# Designing a minibinder along a strand of an enterococcal YopX domain

Let's begin with a glutamate. It sits on a strand near the end of our target, a YopX protein domain-containing protein from Enterococcus, and places a negative charge beside a largely hydrophobic patch. Our starting minibinder, 63 residues long, lies against this site.

Here is the target: MEKWIDRFSGLIPHCGHDYLVSIKSGDMDGLILELEYRKDEKEKVVIDFSSTKVMRVADEGMYLTGIFKDEEIGKYKEDEFTSVIYEIEDGEFGNLIKDTSSGLYDYFNMKHYIIITLNFVIEVINGSDPEITILNKQ

And here is the starting binder: NSTIEDREDRRGDPVRVLIERLSPDLWRVIFDFEDGSSLIVIVLTADPDYVERTIERHLARRR

Predicted structure:
Amino acid sequence: MEKWIDRFSGLIPHCGHDYLVSIKSGDMDGLILELEYRKDEKEKVVIDFSSTKVMRVADEGMYLTGIFKDEEIGKYKEDEFTSVIYEIEDGEFGNLIKDTSSGLYDYFNMKHYIIITLNFVIEVINGSDPEITILNKQ
Amino acid sequence: NSTIEDREDRRGDPVRVLIERLSPDLWRVIFDFEDGSSLIVIVLTADPDYVERTIERHLARRR
């Protein structure tokens, strides 16, 4: 049974649908998600995964109908995804990668994250936790 | 658990750093810079030495 874990509760100042995400990926920067707050471009959140093992990206609307059948997951949607990023245990994507990676999932201590924004839903499977940076340029 | 430290960036300018351990493996570090800007870094680790290395990295790379 898929379980979402809100490890960053209350730490990101706005809801997921208040952010527009752009994806930066490169050898030196790894995977960096830049979230711009729609109402004030001086506010940014950066989610830095360093490197990533697997990522999938979809239009936000493609994900949400089926996952809200579960009572716990439905609560996050009712709150408009106030934490933006969630860890997923026993999810379909994480289980797929566990099956195909022949033990590397456990070897790298991989975790499955989902990031929900106005434009995209991004899922990341990675061996290190993200570093989240909140910038306010005044 | 929180501490406040007076540090310096790479140029020697003063930076106030608030270090908060929110849970055994979750930290929030707030940097207040002289120009009034701020940076908040959220780190998932049980290792305080990892947090210290993270702080030093952000002080060394301050734009």

All the structures are computed, and every effect comes from comparing predicted interfaces rather than from measurement.

That glutamate is the target's Glu131, and it meets Arg57 and His58 on the binder's helix. The binder's fourth strand pairs with the same target strand, Ile40 hydrogen bonding through its backbone to Ile134, and Ile42 to Ile132. Nearby, the target's Phe8 and Leu11 meet the binder's Leu22, Leu26, Ile42 and Leu44. At each step, we make a substitution in the template, meaning the best design so far, and compare the two.

## From the hydrophobic patch to the target's tail

We start with L26F, and for this variant, binding to the target probably deteriorates sharply. Leu26, on the binder's third strand, rests against the target's Phe8 and Leu11. With phenylalanine there, the model cannot place the binder reliably, so we have no new contacts to inspect. The larger, rigid ring may simply not fit. We keep leucine.

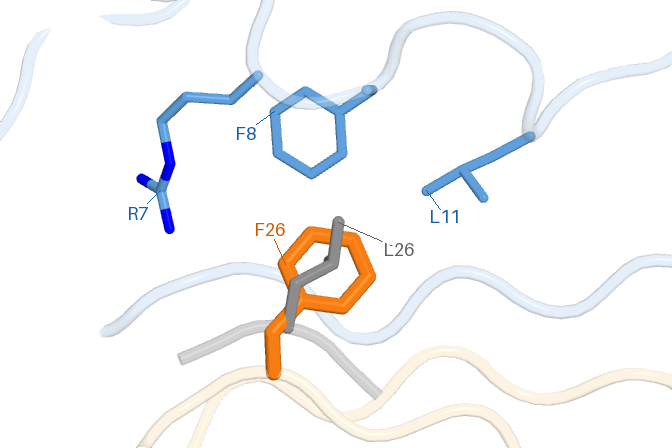
Close-up of L26F near the target's Arg7, Phe8 and Leu11, with the old side chain in gray, the new one in orange and target residues in blue. Dashes in these pictures mark polar contacts in a single prediction; only those that persist from model to model count as bonds in the text.

Next is S37D, which the model says strengthens the interface. Ser37, on the binder's fourth strand, only grazes the target's Asn136. Aspartate lies against Lys137 and hydrogen bonds to the backbone of Gln138, at the target's very end. A carboxylate is a good hydrogen bond acceptor, and the neighboring lysine may make its charge welcome. S37D goes into the template.

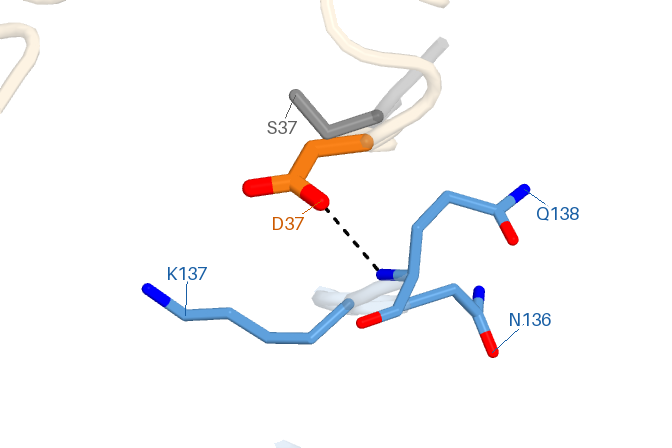
Close-up of S37D with the target's Asn136, Lys137 and Gln138.

Now D37E, and the predicted direction for binding is downward. Glutamate gives up the Lys137 contact and the hydrogen bond to Gln138, merely brushing the target's Leu135 and Gln138. Next door, the binder's Ser38 loses its backbone hydrogen bond with Asn136. The charge is unchanged, so the extra carbon presumably carries it out of position. Aspartate stays.

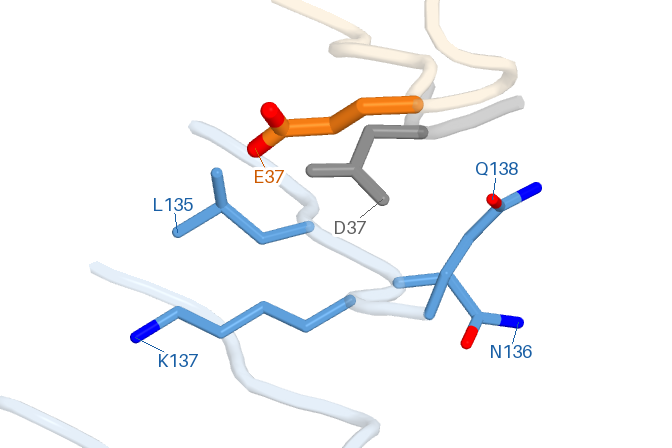
Close-up of D37E with the target's Leu135, Asn136, Lys137 and Gln138.

For the S38V variant, binding probably persists about unchanged. Serine and valine at this binder position make the same backbone hydrogen bond with the target's Asn136. A main-chain interaction can survive a change of side chain, which likely explains the tolerance. The template keeps serine.

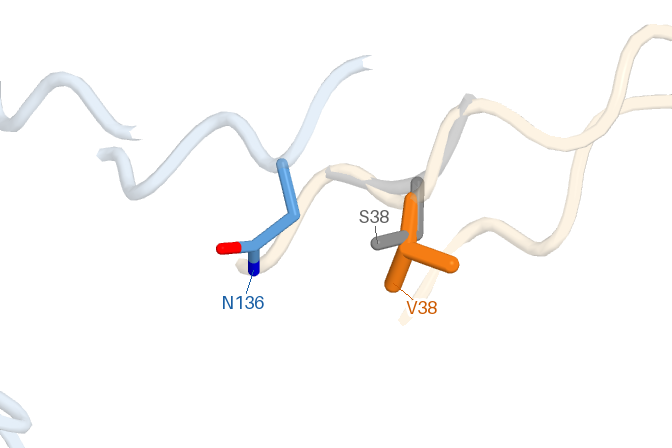
Close-up of S38V with the target's Asn136.

## The pairing strand and its surroundings

We turn to I42T, and the model says it weakens the interface drastically. The binder's Ile42 does double duty: its backbone pairs with the target's Ile132, while its side chain nestles among Phe8, Leu11 and Ile132. With threonine, no trustworthy arrangement of the complex emerges. Both residues branch at the beta carbon, so I would suspect the smaller size and the hydroxyl in oily surroundings. Isoleucine remains.

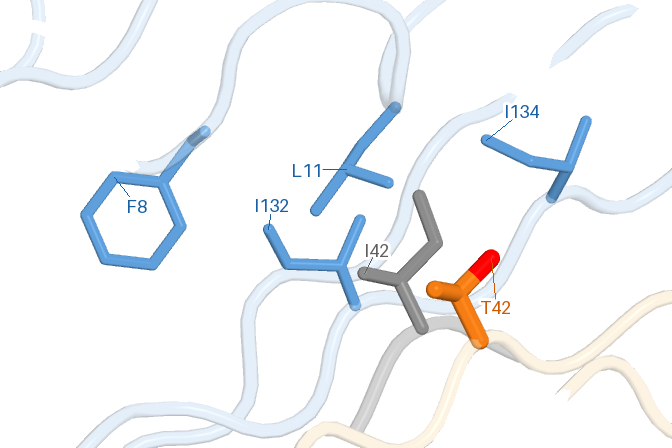
Close-up of I42T with the target's Phe8, Leu11, Ile132 and Ile134.

With F31L, predicted binding moves in no clear direction. The position is on the binder's third strand, and neither phenylalanine nor leucine keeps in touch with the target. Trading one hydrophobic residue for another here appears to matter little, and we leave the template alone.

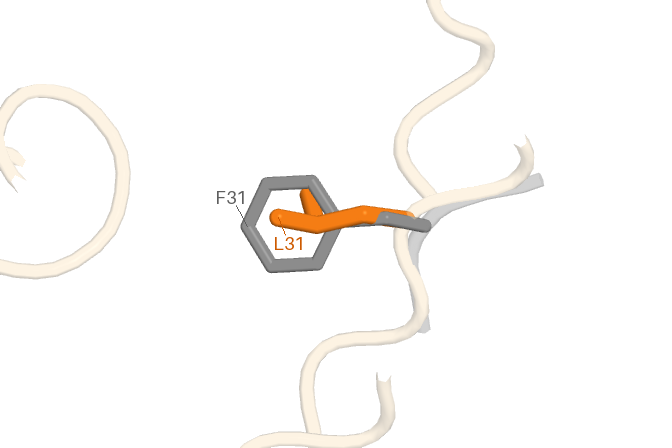
Close-up of F31L, with no target residue near enough to be drawn.

For the L44F variant, binding probably improves. In the template, Leu44 on the binder's fourth strand touches the target's Phe8 and Asp129, and phenylalanine keeps those partners. Around it, things shift: the binder's Val41 picks up Thr133 as Leu39 lets go of it, Leu22 leaves Leu11, and Ile42 leaves Phe8. The broad ring may cover Phe8 better, though the contacts alone don't establish that. We carry L44F forward.

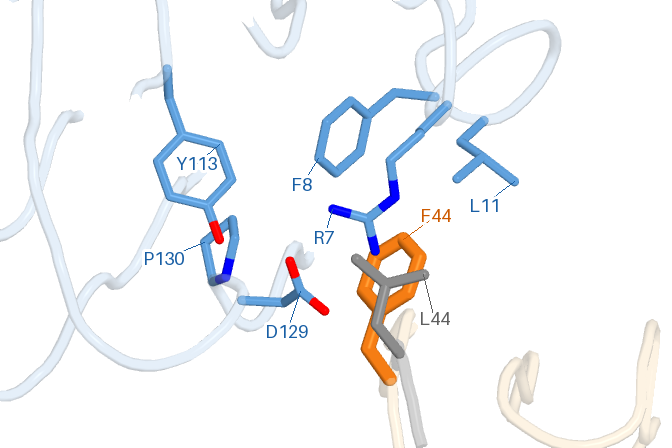
Close-up of L44F with the target's Arg7, Phe8, Leu11, Tyr113, Asp129 and Pro130.

Then comes D35N, which the model says leaves the interface essentially intact. This binder loop residue has only a glancing encounter with the target's Gln138, whether it is aspartate or asparagine. Its charge seems to contribute little, and the template retains Asp35.

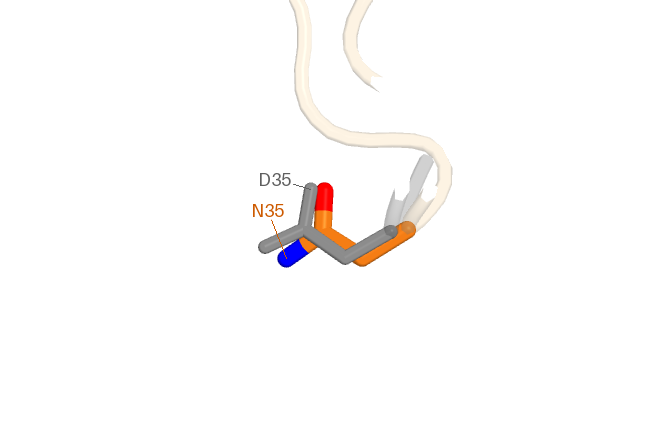
Close-up of D35N, which has no target residue within drawing range.

Take F44N, where the computed trend in binding is downward. Asparagine stays against the target's Asp129 and forms a hydrogen bond to Arg7, but gives up Phe8. The binder's Leu26 and Ile42 now reach Phe8, and Leu22 returns to Leu11. So a design can collect contacts and still fare worse. A small polar group is apparently a poor exchange for an aromatic face here, and we keep phenylalanine.

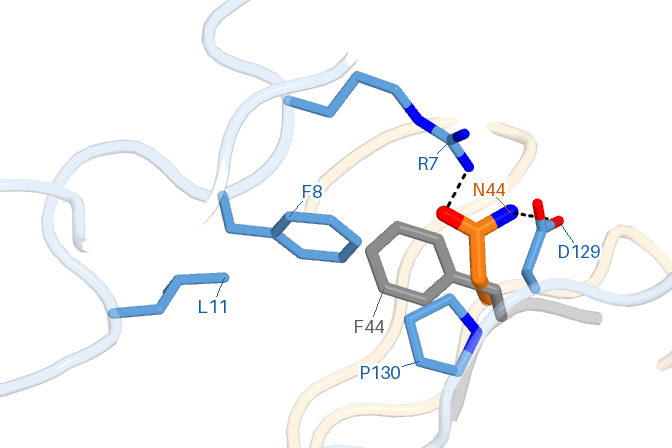
Close-up of F44N with the target's Arg7, Phe8, Leu11, Asp129 and Pro130.

For the V43T variant, binding probably gets stronger. Position 43 is on the binder's pairing strand, yet neither valine nor threonine has a lasting contact with the target. Threonine keeps the branched shape that suits a strand and adds a hydroxyl, but the contacts offer no explanation for the gain. V43T joins the template.

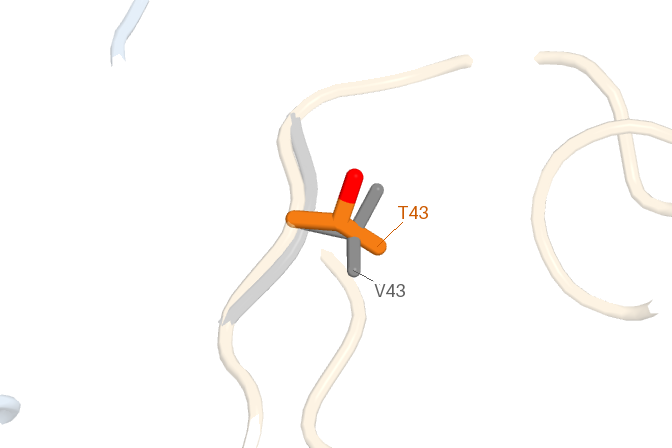
Close-up of V43T, with no target residue close enough to appear.

## Around the target's front loop and Glu131

Our next substitution is R28T, and the model says it greatly weakens the interface. Arg28, on the binder's third strand, only skims the target's Gly10, and threonine makes no consistent contact. Elsewhere, the binder's Leu26 loses Leu11, Ile40 loses its packing against Ile134, and Thr133 of the target passes from Val41 to Leu39. Perhaps arginine helps seat the sheet as a whole, since its own faint contact hardly accounts for this. We keep Arg28.

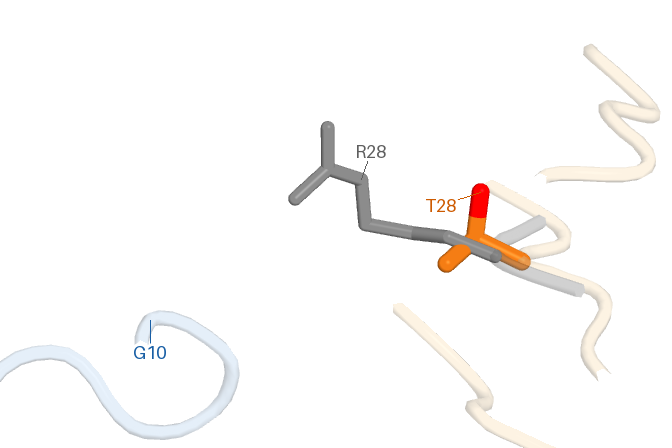
Close-up of R28T with the target's Gly10.

With H58M, the predicted direction is down. His58, on the binder's helix, hydrogen bonds to the target's Glu131, whereas methionine just brushes it. Again the target's Thr133 trades Val41 for Leu39. Methionine has no side-chain donor to offer a carboxylate, which is a plausible reason for the loss. Histidine stays.

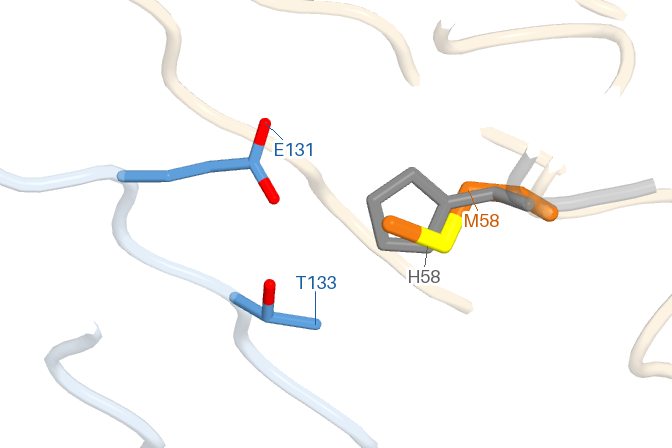
Close-up of H58M with the target's Glu131 and Thr133.

For the F44E variant, binding probably deteriorates severely. Glutamate still touches the target's Phe8 and Asp129, and it forms a salt bridge with Arg7, but it also brings a negative charge close to Asp129. The binder's Leu22 regains Leu11 and Ile42 regains Phe8, while Leu26 loses Leu11. Repulsion, plus the cost of shielding a charge from water, may outweigh the salt bridge. That would fit the series here: phenylalanine ahead of leucine, asparagine a setback and glutamate a larger one. Phe44 remains.

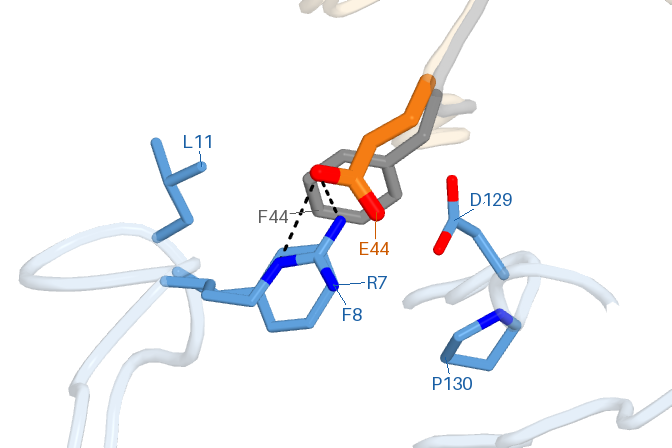
Close-up of F44E with the target's Arg7, Phe8, Leu11, Asp129 and Pro130.

Now V41T, and the model says the interface becomes much weaker. The binder's Val41 lies across the target's Glu131 and Thr133. Threonine makes only slight contact with those residues and Ile132, and the binder's Leu39 picks up Thr133. Notice that this same exchange was predicted to help at position 43. Here the side chain faces the target, so replacing a methyl with a hydroxyl likely spoils close nonpolar packing. We hold on to valine.

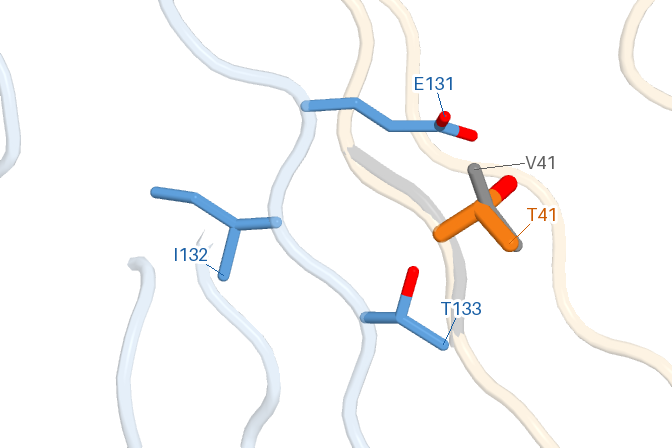
Close-up of V41T with the target's Glu131, Ile132 and Thr133.

For R57Y, expected binding heads downward. Arg57, on the binder's helix, forms a salt bridge with the target's Glu131, and tyrosine finds no stable partner on the target. The binder's Thr43 now hydrogen bonds to Glu131, but a neutral hydroxyl seemingly cannot make up for the positive charge. Arginine stays in the template.

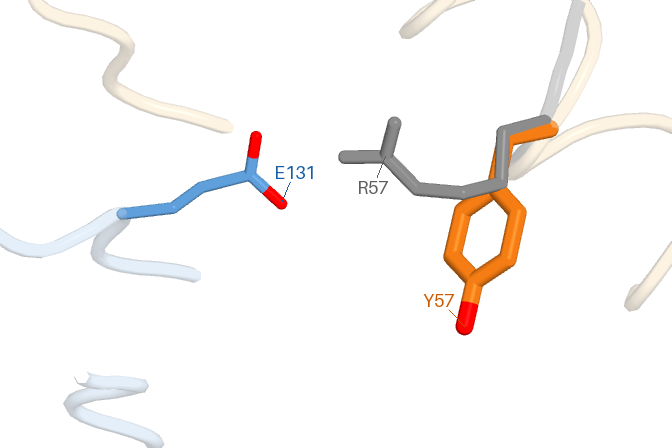
Close-up of R57Y with the target's Glu131.

## The target's tail

For the D37N variant, binding probably weakens. Like aspartate, asparagine at this binder position rests against the target's Lys137 and hydrogen bonds to the backbone of Gln138. With the contacts unchanged, the missing charge is the natural suspect. Glutamate had the charge and asparagine has the length, but only aspartate offers both. We keep it.

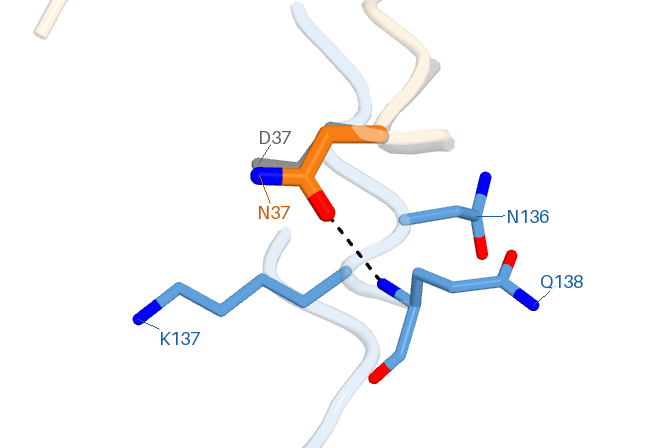
Close-up of D37N with the target's Asn136, Lys137 and Gln138.

## The whole interface

The best design is S37D+V43T+L44F. It is predicted to bind far better than the starting design, and the model is confident about its interface.

Here is its sequence: NSTIEDREDRRGDPVRVLIERLSPDLWRVIFDFEDGDSLIVITFTADPDYVERTIERHLARRR

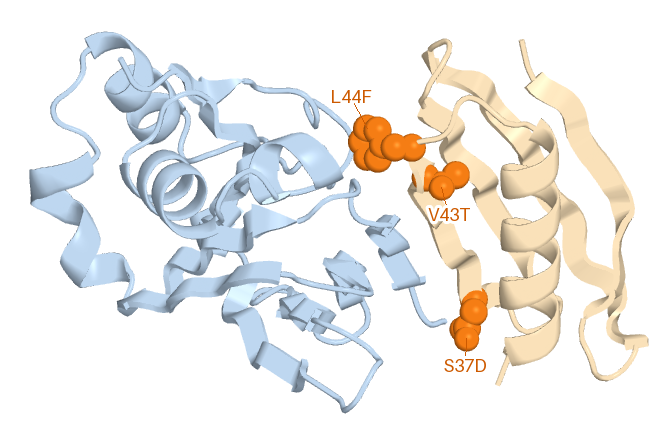
The whole final complex, with the target in pale blue, the binder in pale orange and the side chains that differ from the start as orange spheres.

So what does this target want? The predictions favor a binder strand paired with its own, with the backbones of Ser38, Ile40 and Ile42 bonded to the target's Asn136, Ile134 and Ile132. Along that strand they favor nonpolar side chains: Leu39 against Leu135, Ile40 against Ile134, Val41 over Glu131 and Thr133, and Ile42 against Leu11 and Ile132. The binder's Leu26 also meets Leu11, and an aromatic ring at position 44 suits the target's Phe8.

Around this core, they favor the binder's positive Arg57 and hydrogen-bonding His58 at Glu131, and a short acidic residue at position 37 by the target's Lys137 and Gln138. They also prefer Arg28 and Thr43 in the binder, for less clear reasons, while positions 31, 35 and 38 tolerate the substitutions we tried.

And the predictions steer us away from a bulky ring at binder position 26, threonine at 28, 41 or 42, a longer or neutral side chain at 37, and the loss of either partner of Glu131. At position 44, they disfavor polar residues, above all an acid beside the target's Asp129.